# Minibinder mutants against bacterial ribose-5-phosphate isomerase

The target was a bacterial ribose-5-phosphate isomerase.

Target sequence: MPCALRQVVTYVFSDRHIKRNSLPMLYLASDHRGVVLKRKLATFCAREGIVFEDLGTHTPKPVDYPDYVKKVVARMRKHPRAQGVLICGSGIGMVIAANRYPCIRASVAHTVAEAVRGKREDNTNVLVFAGDTIHAHKAQTILAAWRATLFESVSRRTRRTHKMG

Starting binder: MSKRRERFKKLMDEALDPFMKILEEKYKKEGDDFIDEEFLKGFFSGFFKFAREQGFDLTLENEFEFFEEFDKRFDELVKKR

A model of the two together, with the target as the first chain:
């Protein structure tokens, strides 16, 4: 049987359907427990040529994470195709706060499979990371896969997304 | 496990085994900068295109199975350091 990787490598750069400039801008924010991971993600975005803005926080001094969710949501309302990344300790608080806002579909992602599923099935537009536990390289990989994933636009999923606001 | 699901699993292993070796070598060589968005995207899309050409029905469940296996192997790779 031929090596599947050799055949897959042949396709790697021949089947590029999404160009870099067609992918949405990212707005990053964290509370104090997410600052280190957020900085590593910002460095990754800069290295990869991803258009982004880091909305804080910028130091380990304690802050109230809902203030930073508000900043990301305000930017996304101005730029409806933009996406968000939110980081706190467990991710739970950021998900709760973000999903209070209409048109925000936020989920915590611990794995590539979780992030891809959320995008494919529920058109997530905000990723949330658990800054206390996730490895930075894993978060980078999740972000890359999620950004490249297209929502599966069938009538049932589109209808559910609309109902969520 | 059906014969078709066993064939899909073998296809996944045949792609992931060498890809993970390439990622490990990139990790050794490039350190913290080894994650390359375009390289990952190209591998993922290339695998699904190849699987389709091999006659597999690319349901969402097959897609998720692939990413679950990728996640497992990636976690093992970063734990080795």
């Amino acid at each position: 049987m031929p090596c599947a990787l050799r055949q897959v490598v042949t396709y790697v750069f021949s089947d590029r359907h999404i160009k870099r400039n067609s992918l949405p801008m990212l707005y990053l924010a964290s509370d104090h427990r997410g600052v280190v991971l957020k900085r590593k993600l910002a460095t990754f975005c800069a290295r990869e040529g991803i258009v982004f803005e880091d909305l804080g926080t910028h130091t380990p001094k304690p802050v109230d994470y809902p203030d930073y969710v508000k900043k990301v949501v305000a930017r996304m309302r101005k730029h409806p195709r933009a996406q968000g990344v939110l980081i706190c300790g467990s991710g739970i608080g950021m998900v709760i706060a973000a999903n209070r806002y209409p048109c925000i579909r936020a989920s915590v992602a611990h794995t590539v499979a979780e992030a891809v599923r959320g995008k494919r099935e529920d058109n997530t537009n905000v990723l949330v990371f658990a800054g206390d536990t996730i490895h930075a390289h894993k978060a980078q990989t999740i972000l890359a896969a999620w950004r490249a994933t297209l929502f599966e636009s069938v009538s049932r999923r589109t209808r559910r997304t609309h109902k969520m606001g | 496990m059906s014969k078709r699901r066993e064939r899909f699993k073998k296809l996944m292993d045949e792609a992931l085994d060498p890809f993970m070796k390439i990622l490990e070598e990139k990790y050794k060589k490039e350190g913290d900068d080894f994650i390359d968005e375009e390289f990952l995207k190209g591998f993922f899309s290339g695998f699904f295109k190849f699987a389709r050409e091999q006659g597999f029905d690319l349901t969402l469940e097959n897609e998720f199975e692939f990413f679950e296996e990728f996640d497992k192997r990636f976690d093992e790779l970063v734990k080795k350091r």

All structures and binding outcomes here were computed, and no affinity measurements support them.

## 1. Positions 34 and 60

The first mutant changed the binder's F to Y at position 34, a loop residue touching target H137, and L to E at position 60, a helix 3 residue touching target R120 and E152. The pair pushed predicted binding sharply downward from the starting design, which served as the reference. No reliable complex emerged. A carboxylate near target E152 may have been repelled, though the added hydroxyl could also have mattered.

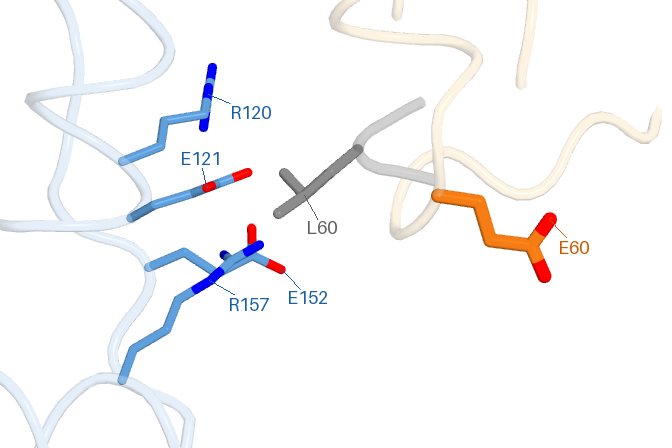
L to E at position 60 beside target R120, E121, E152 and R157, with the old side chain gray, the new one orange and target residues blue. Throughout, dashed lines are the polar contacts of just the one model drawn; a bond that most other predictions lack is treated as absent in the text.

## 2. Positions 64 and 74

Helix 3 received F to H at position 64, which lay against target V116, R117 and E121, and F to H at position 74, against target H137 and K138. The computed outcome was a steep decline in binding. The mutant could not be placed with confidence. Histidine's smaller, polar ring probably covered these surfaces poorly.

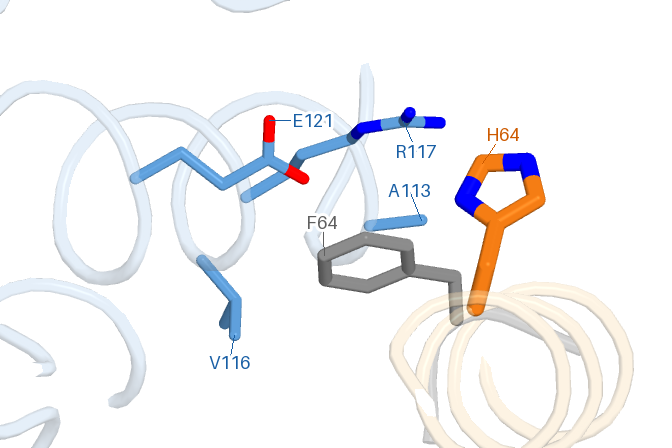
F to H at position 64, with target A113, V116, R117 and E121.

## 3. Positions 33 and 38

The mutations were D to N at position 33, a loop residue salt-bridged to target R47, and E to R at position 38, in helix 2 grazing target E48. The mutant gained predicted affinity and became the reference, carrying both forward. N33 held target R47 through a hydrogen bond, while R38 sat near the like-charged target R20. Shedding negative charge around target E48 may have outweighed that repulsion.

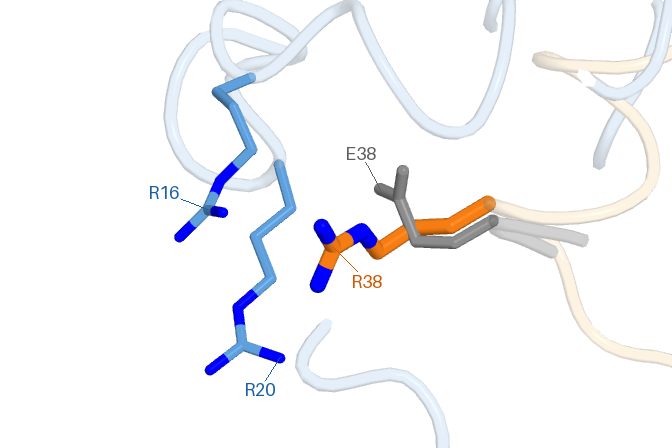
E to R at position 38, with target R16 and R20.

## 4. Positions 15 and 47

A to V at position 15, in helix 1, accompanied F to N at position 47, in helix 2. The alanine had brushed target A4 and L5, and the phenylalanine target V8. The mutant showed much poorer predicted binding. Neither replacement kept a lasting contact, and binder P18, F43 and F50 lost target L5, V8 and Q7, respectively. The original residues may have supported the binder's own helix packing.

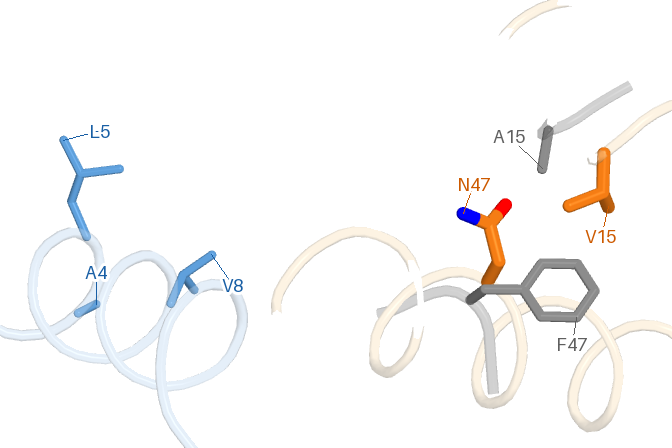
A to V at position 15 and F to N at position 47, with target A4, L5 and V8.

## 5. Positions 50 and 60

F to M at position 50 replaced a helix 2 ring touching target A4, Q7 and Y11. L to A at position 60 shortened a residue touching target R120, E121 and E152. As I read the prediction, this was a non-event for binding, and the reference stayed. M50 retained only target A4, and A60 made no persistent contact, suggesting that neither original side chain was essential.

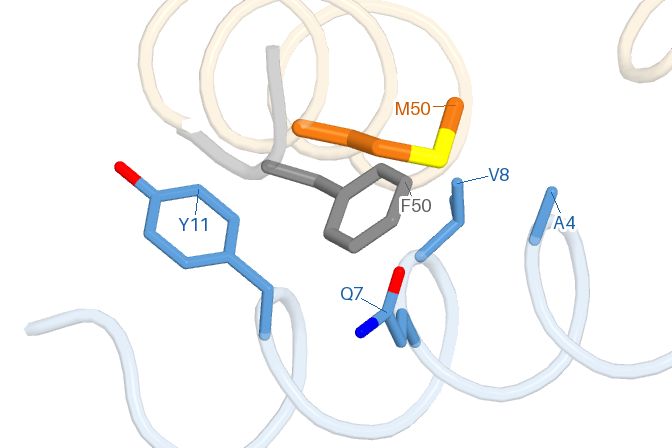
F to M at position 50, with target A4, Q7, V8 and Y11.

## 6. Positions 14 and 74

This mutant combined E to D at position 14, in helix 1 lightly touching target P2, A4 and L5, with F to T at position 74, against target H137, K138 and T141. In the reference, the pair seemed unfavorable to modelled binding. D14 lost contact and T74 only skimmed target K138. Binder I35 reached target T141, but probably could not replace the ring's coverage.

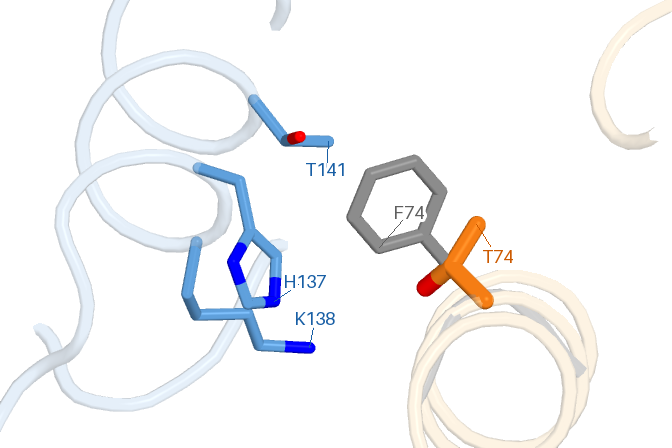
F to T at position 74, with target H137, K138 and T141.

## 7. Positions 47 and 58

Next came F to M at position 47, marginally touching target V8, and L to F at position 58, a loop residue with no regular target contact. Basically, these drove predicted binding far down. No dependable complex was obtained. Such sparse original contacts did not explain the result, and disturbed packing within the binder was one possibility.

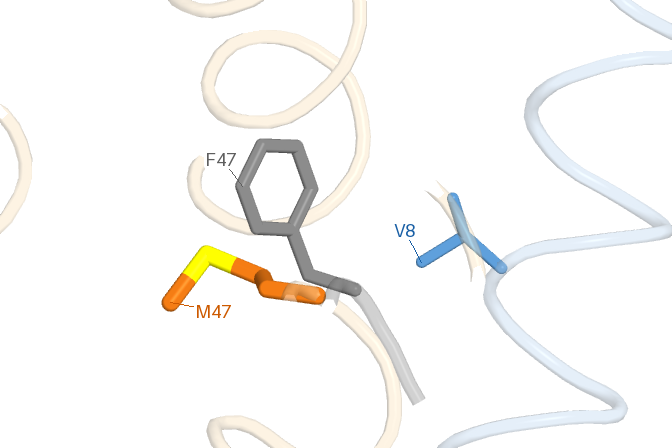
F to M at position 47, with target V8.

## 8. Positions 36 and 50

The binder received D to S at position 36, a loop acid close to target E48, and F to L at position 50, against target A4, Q7 and Y11. The predicted outcome was improved binding, and both mutations entered the reference. S36 grazed target E48, L50 kept target A4 and Q7, and binder Y27 left target H137. Relief of acid-to-acid repulsion was a plausible cause, although neither mutation was tested alone.

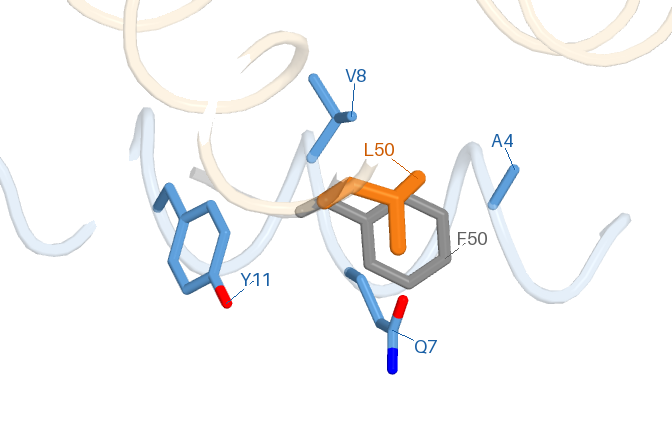
F to L at position 50, with target A4, Q7, V8 and Y11.

## 9. Positions 40 and 64

L to I at position 40 altered a helix 2 contact with target T141. F to M at position 64 replaced the ring against target V116, R117, R120 and E121. The mutant roughly kept the predicted affinity of the reference and was not adopted. I40 added target A144, while M64 retained target V116 and R117. A sizeable nonpolar side chain apparently sufficed at position 64.

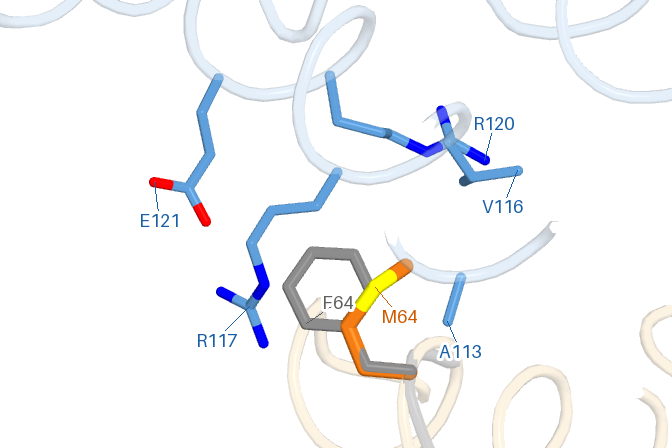
F to M at position 64, with target A113, V116, R117, R120 and E121.

## 10. Positions 11 and 74

The mutations were L to P at position 11, in helix 1 just reaching target A4, and F to L at position 74, against target H137, K138 and T141. The mutant showed far weaker computed binding. The binder shifted, with P11 meeting target L5 and L74 retaining only target T141. Proline may have distorted the helix, and leucine probably lacked the ring's reach.

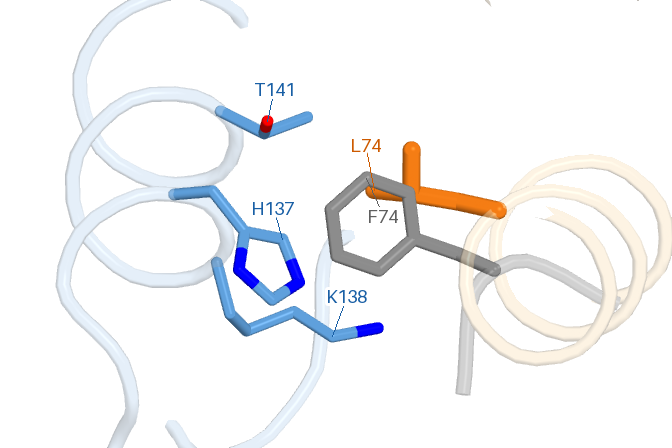
F to L at position 74, with target H137, K138 and T141.

## 11. Positions 35 and 78

I to V at position 35 trimmed a loop residue that touched target F44, H137 and Q140 and hydrogen-bonded through the backbone to target R47. V to L at position 78 enlarged a helix 3 contact with target H137. To my eye, predicted binding was essentially unaffected, so the reference remained. V35 preserved those interactions, and L78 moved to target H135 and K138. Valine's similar branched shape likely explained its fit.

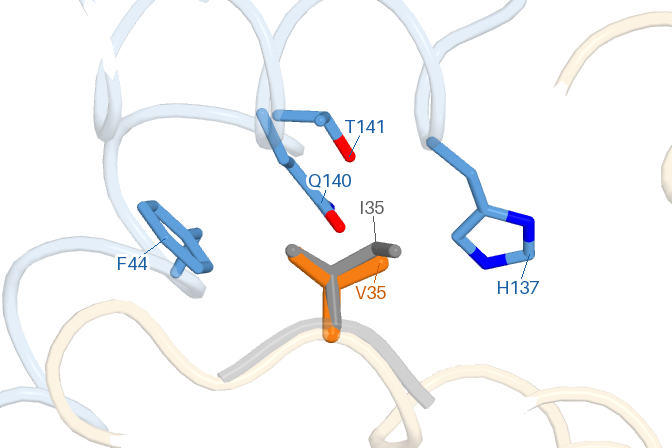
I to V at position 35, with target F44, H137, Q140 and T141.

## 12. Positions 36 and 70

S to P at position 36, lightly touching target E48, was paired with F to L at position 70, in helix 3 against target V112 and T141. Together they appeared highly unfavorable to predicted binding. P36 still grazed target E48, but L70 kept only target V112. Binder I35 lost target F44, H137 and its bond to R47, while binder F34 met target K40, F44 and Q140. Proline may have reshaped the loop, with the missing ring possibly adding to the cost.

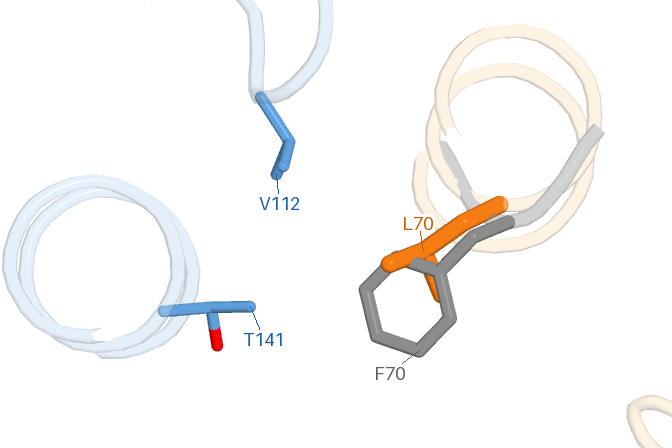
F to L at position 70, with target V112 and T141.

## 13. Positions 44 and 71

F to K at position 44 changed a helix 2 residue resting on target A145. D to S at position 71 changed a helix 3 acid that touched target T111 and V112, hydrogen-bonded to the backbone of target V112 and A113, and salt-bridged target K138. These sent expected binding steeply downward. No trustworthy arrangement was found. Serine probably could not sustain that polar network, and lysine may have put charge in a nonpolar site.

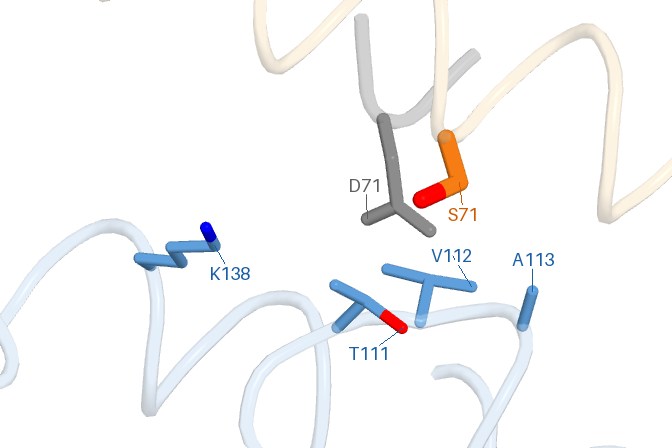
D to S at position 71, with target T111, V112, A113 and K138.

## 14. Positions 42 and 74

The changes were G to H at position 42, in helix 2 faintly contacting target V12 and D15, and F to S at position 74, against target H137, K138 and T141. The modelled outcome was a decline in binding. H42 settled against target V12 and I18, but S74 only brushed target K138. The new contacts apparently did not compensate for the lost ring.

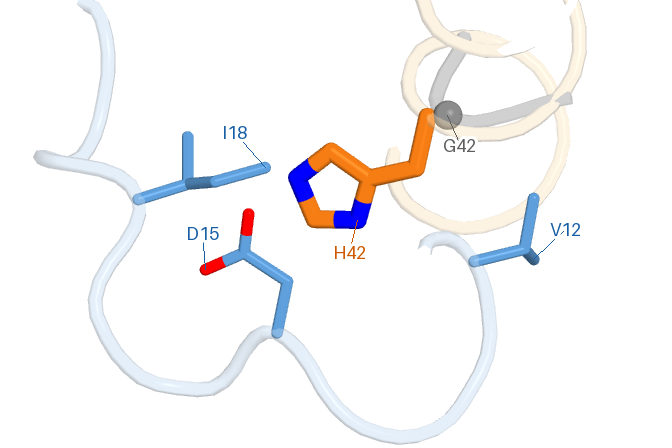
G to H at position 42, with target V12, D15 and I18.

## 15. Positions 42 and 64

G to W at position 42, near target V12 and D15, came with F to D at position 64, against target V116, R117, R120 and E121. The mutant lost a great deal of predicted affinity. W42 reached target V8, V9 and V12, and D64 salt-bridged target R117. That ion pair was probably a poor exchange for nonpolar coverage, though tryptophan's bulk may also have hurt.

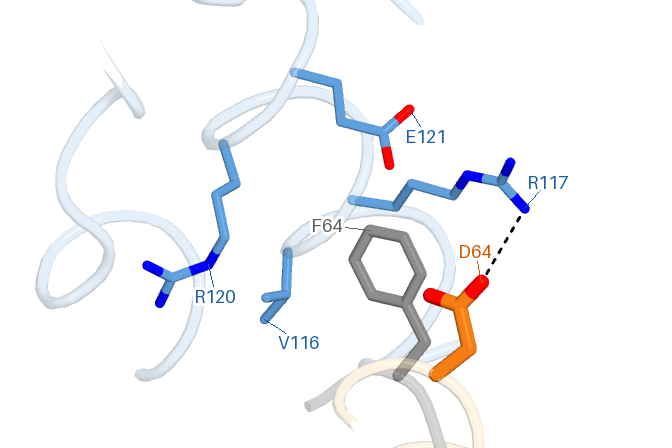
F to D at position 64, with target V116, R117, R120 and E121.

## 16. Positions 74 and 75

Helix 3 received F to A at position 74, against target H137, K138 and T141, and D to N at position 75, salt-bridged to target K138. The mutant showed much worse predicted binding. A74 had no stable contact, N75 scarcely reached target K138, and binder D71 also lost its bridge to that lysine. The ring and acids may have held it cooperatively.

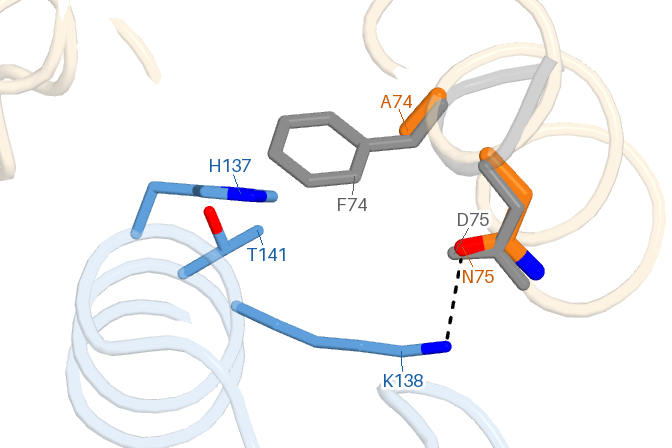
F to A at position 74 and D to N at position 75, with target H137, K138 and T141.

## 17. Positions 32 and 37

D to S at position 32 altered a loop residue skimming target H137 and Q140. E to R at position 37 reversed the charge of a helix 2 residue that touched target E48, I50 and A144, made a backbone hydrogen bond with target E48 and salt-bridged target R147. As I saw it, this was a large predicted loss for binding. No convincing complex formed. Turning attraction to target R147 into repulsion was the likelier cause.

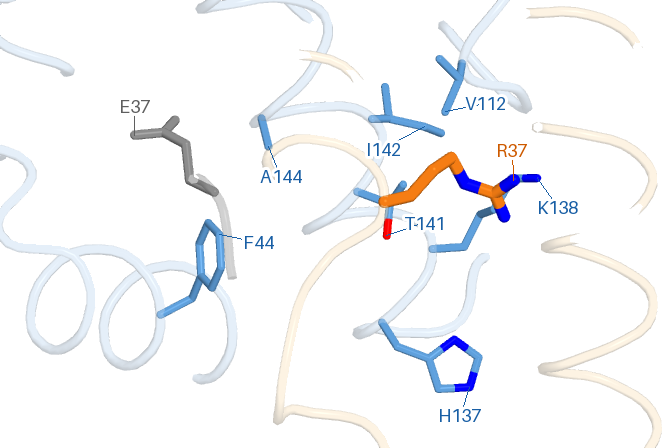
E to R at position 37, laid onto the earlier design's pose, with target F44, V112, H137, K138, T141, I142 and A144.

## 18. Positions 38 and 39

Helix 2 received R to Q at position 38, grazing target E48, and F to L at position 39, which lacked a consistent target contact. The pair seemed inconsequential for computed binding and was not kept. Q38 brushed target I18, R20 and E48, and L39 brushed target V12. Positive charge at position 38 therefore looked dispensable.

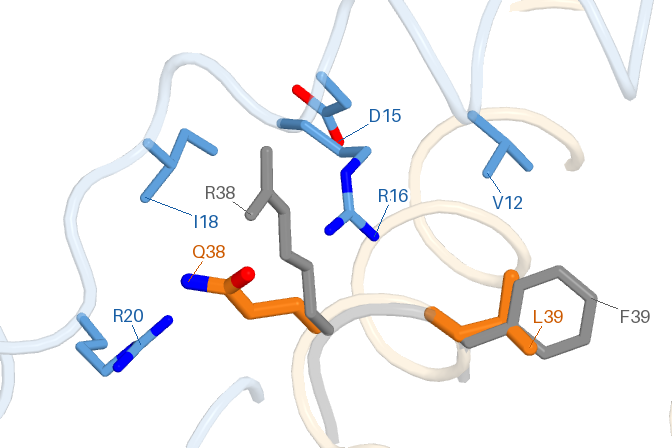
R to Q at position 38 and F to L at position 39, with target V12, D15, R16, I18 and R20.

## What the predictions favored

The best design was mutant 8, with far better predicted binding than the start and a confidently modelled interface. It carried D to N at position 33, D to S at position 36, E to R at position 38 and F to L at position 50.

Final binder: MSKRRERFKKLMDEALDPFMKILEEKYKKEGDNFISERFLKGFFSGFFKLAREQGFDLTLENEFEFFEEFDKRFDELVKKR

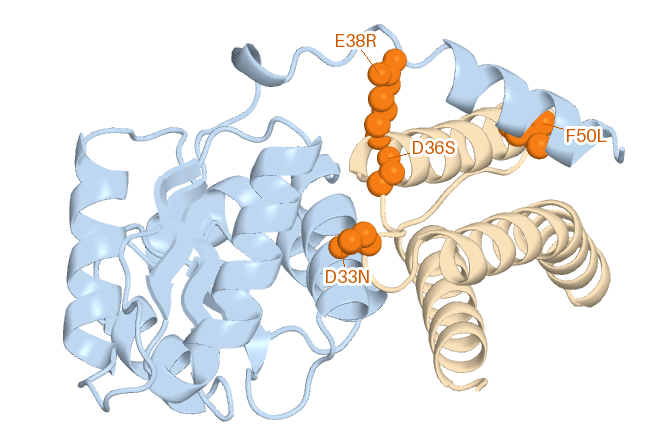
The final complex, with the target pale blue, the binder pale orange and side chains differing from the start as orange spheres.

Because mutations came in pairs, individual preferences remained inferences. The predictions favored a nonpolar face on binder helix 3, with F or M at position 64 and the rings of F67, F70 and F74 covering target V112, A113, V116, H137, K138 and T141. Every mutant replacing F74 fared worse, while F67 was never varied. They also favored keeping binder D71 and D75 at target K138, and binder E37 at target R147.

Elsewhere, the predictions supported branched nonpolar residues at binder positions 35 and 40 and retention of binder F44 and F47. Positions 33, 36 and 38, near target R47 and E48, did well without acids, and position 50 accepted smaller nonpolar residues. The changes to avoid were polar replacements for the central rings, an acid at position 60, charge reversal at position 37, and proline at positions 11 or 36.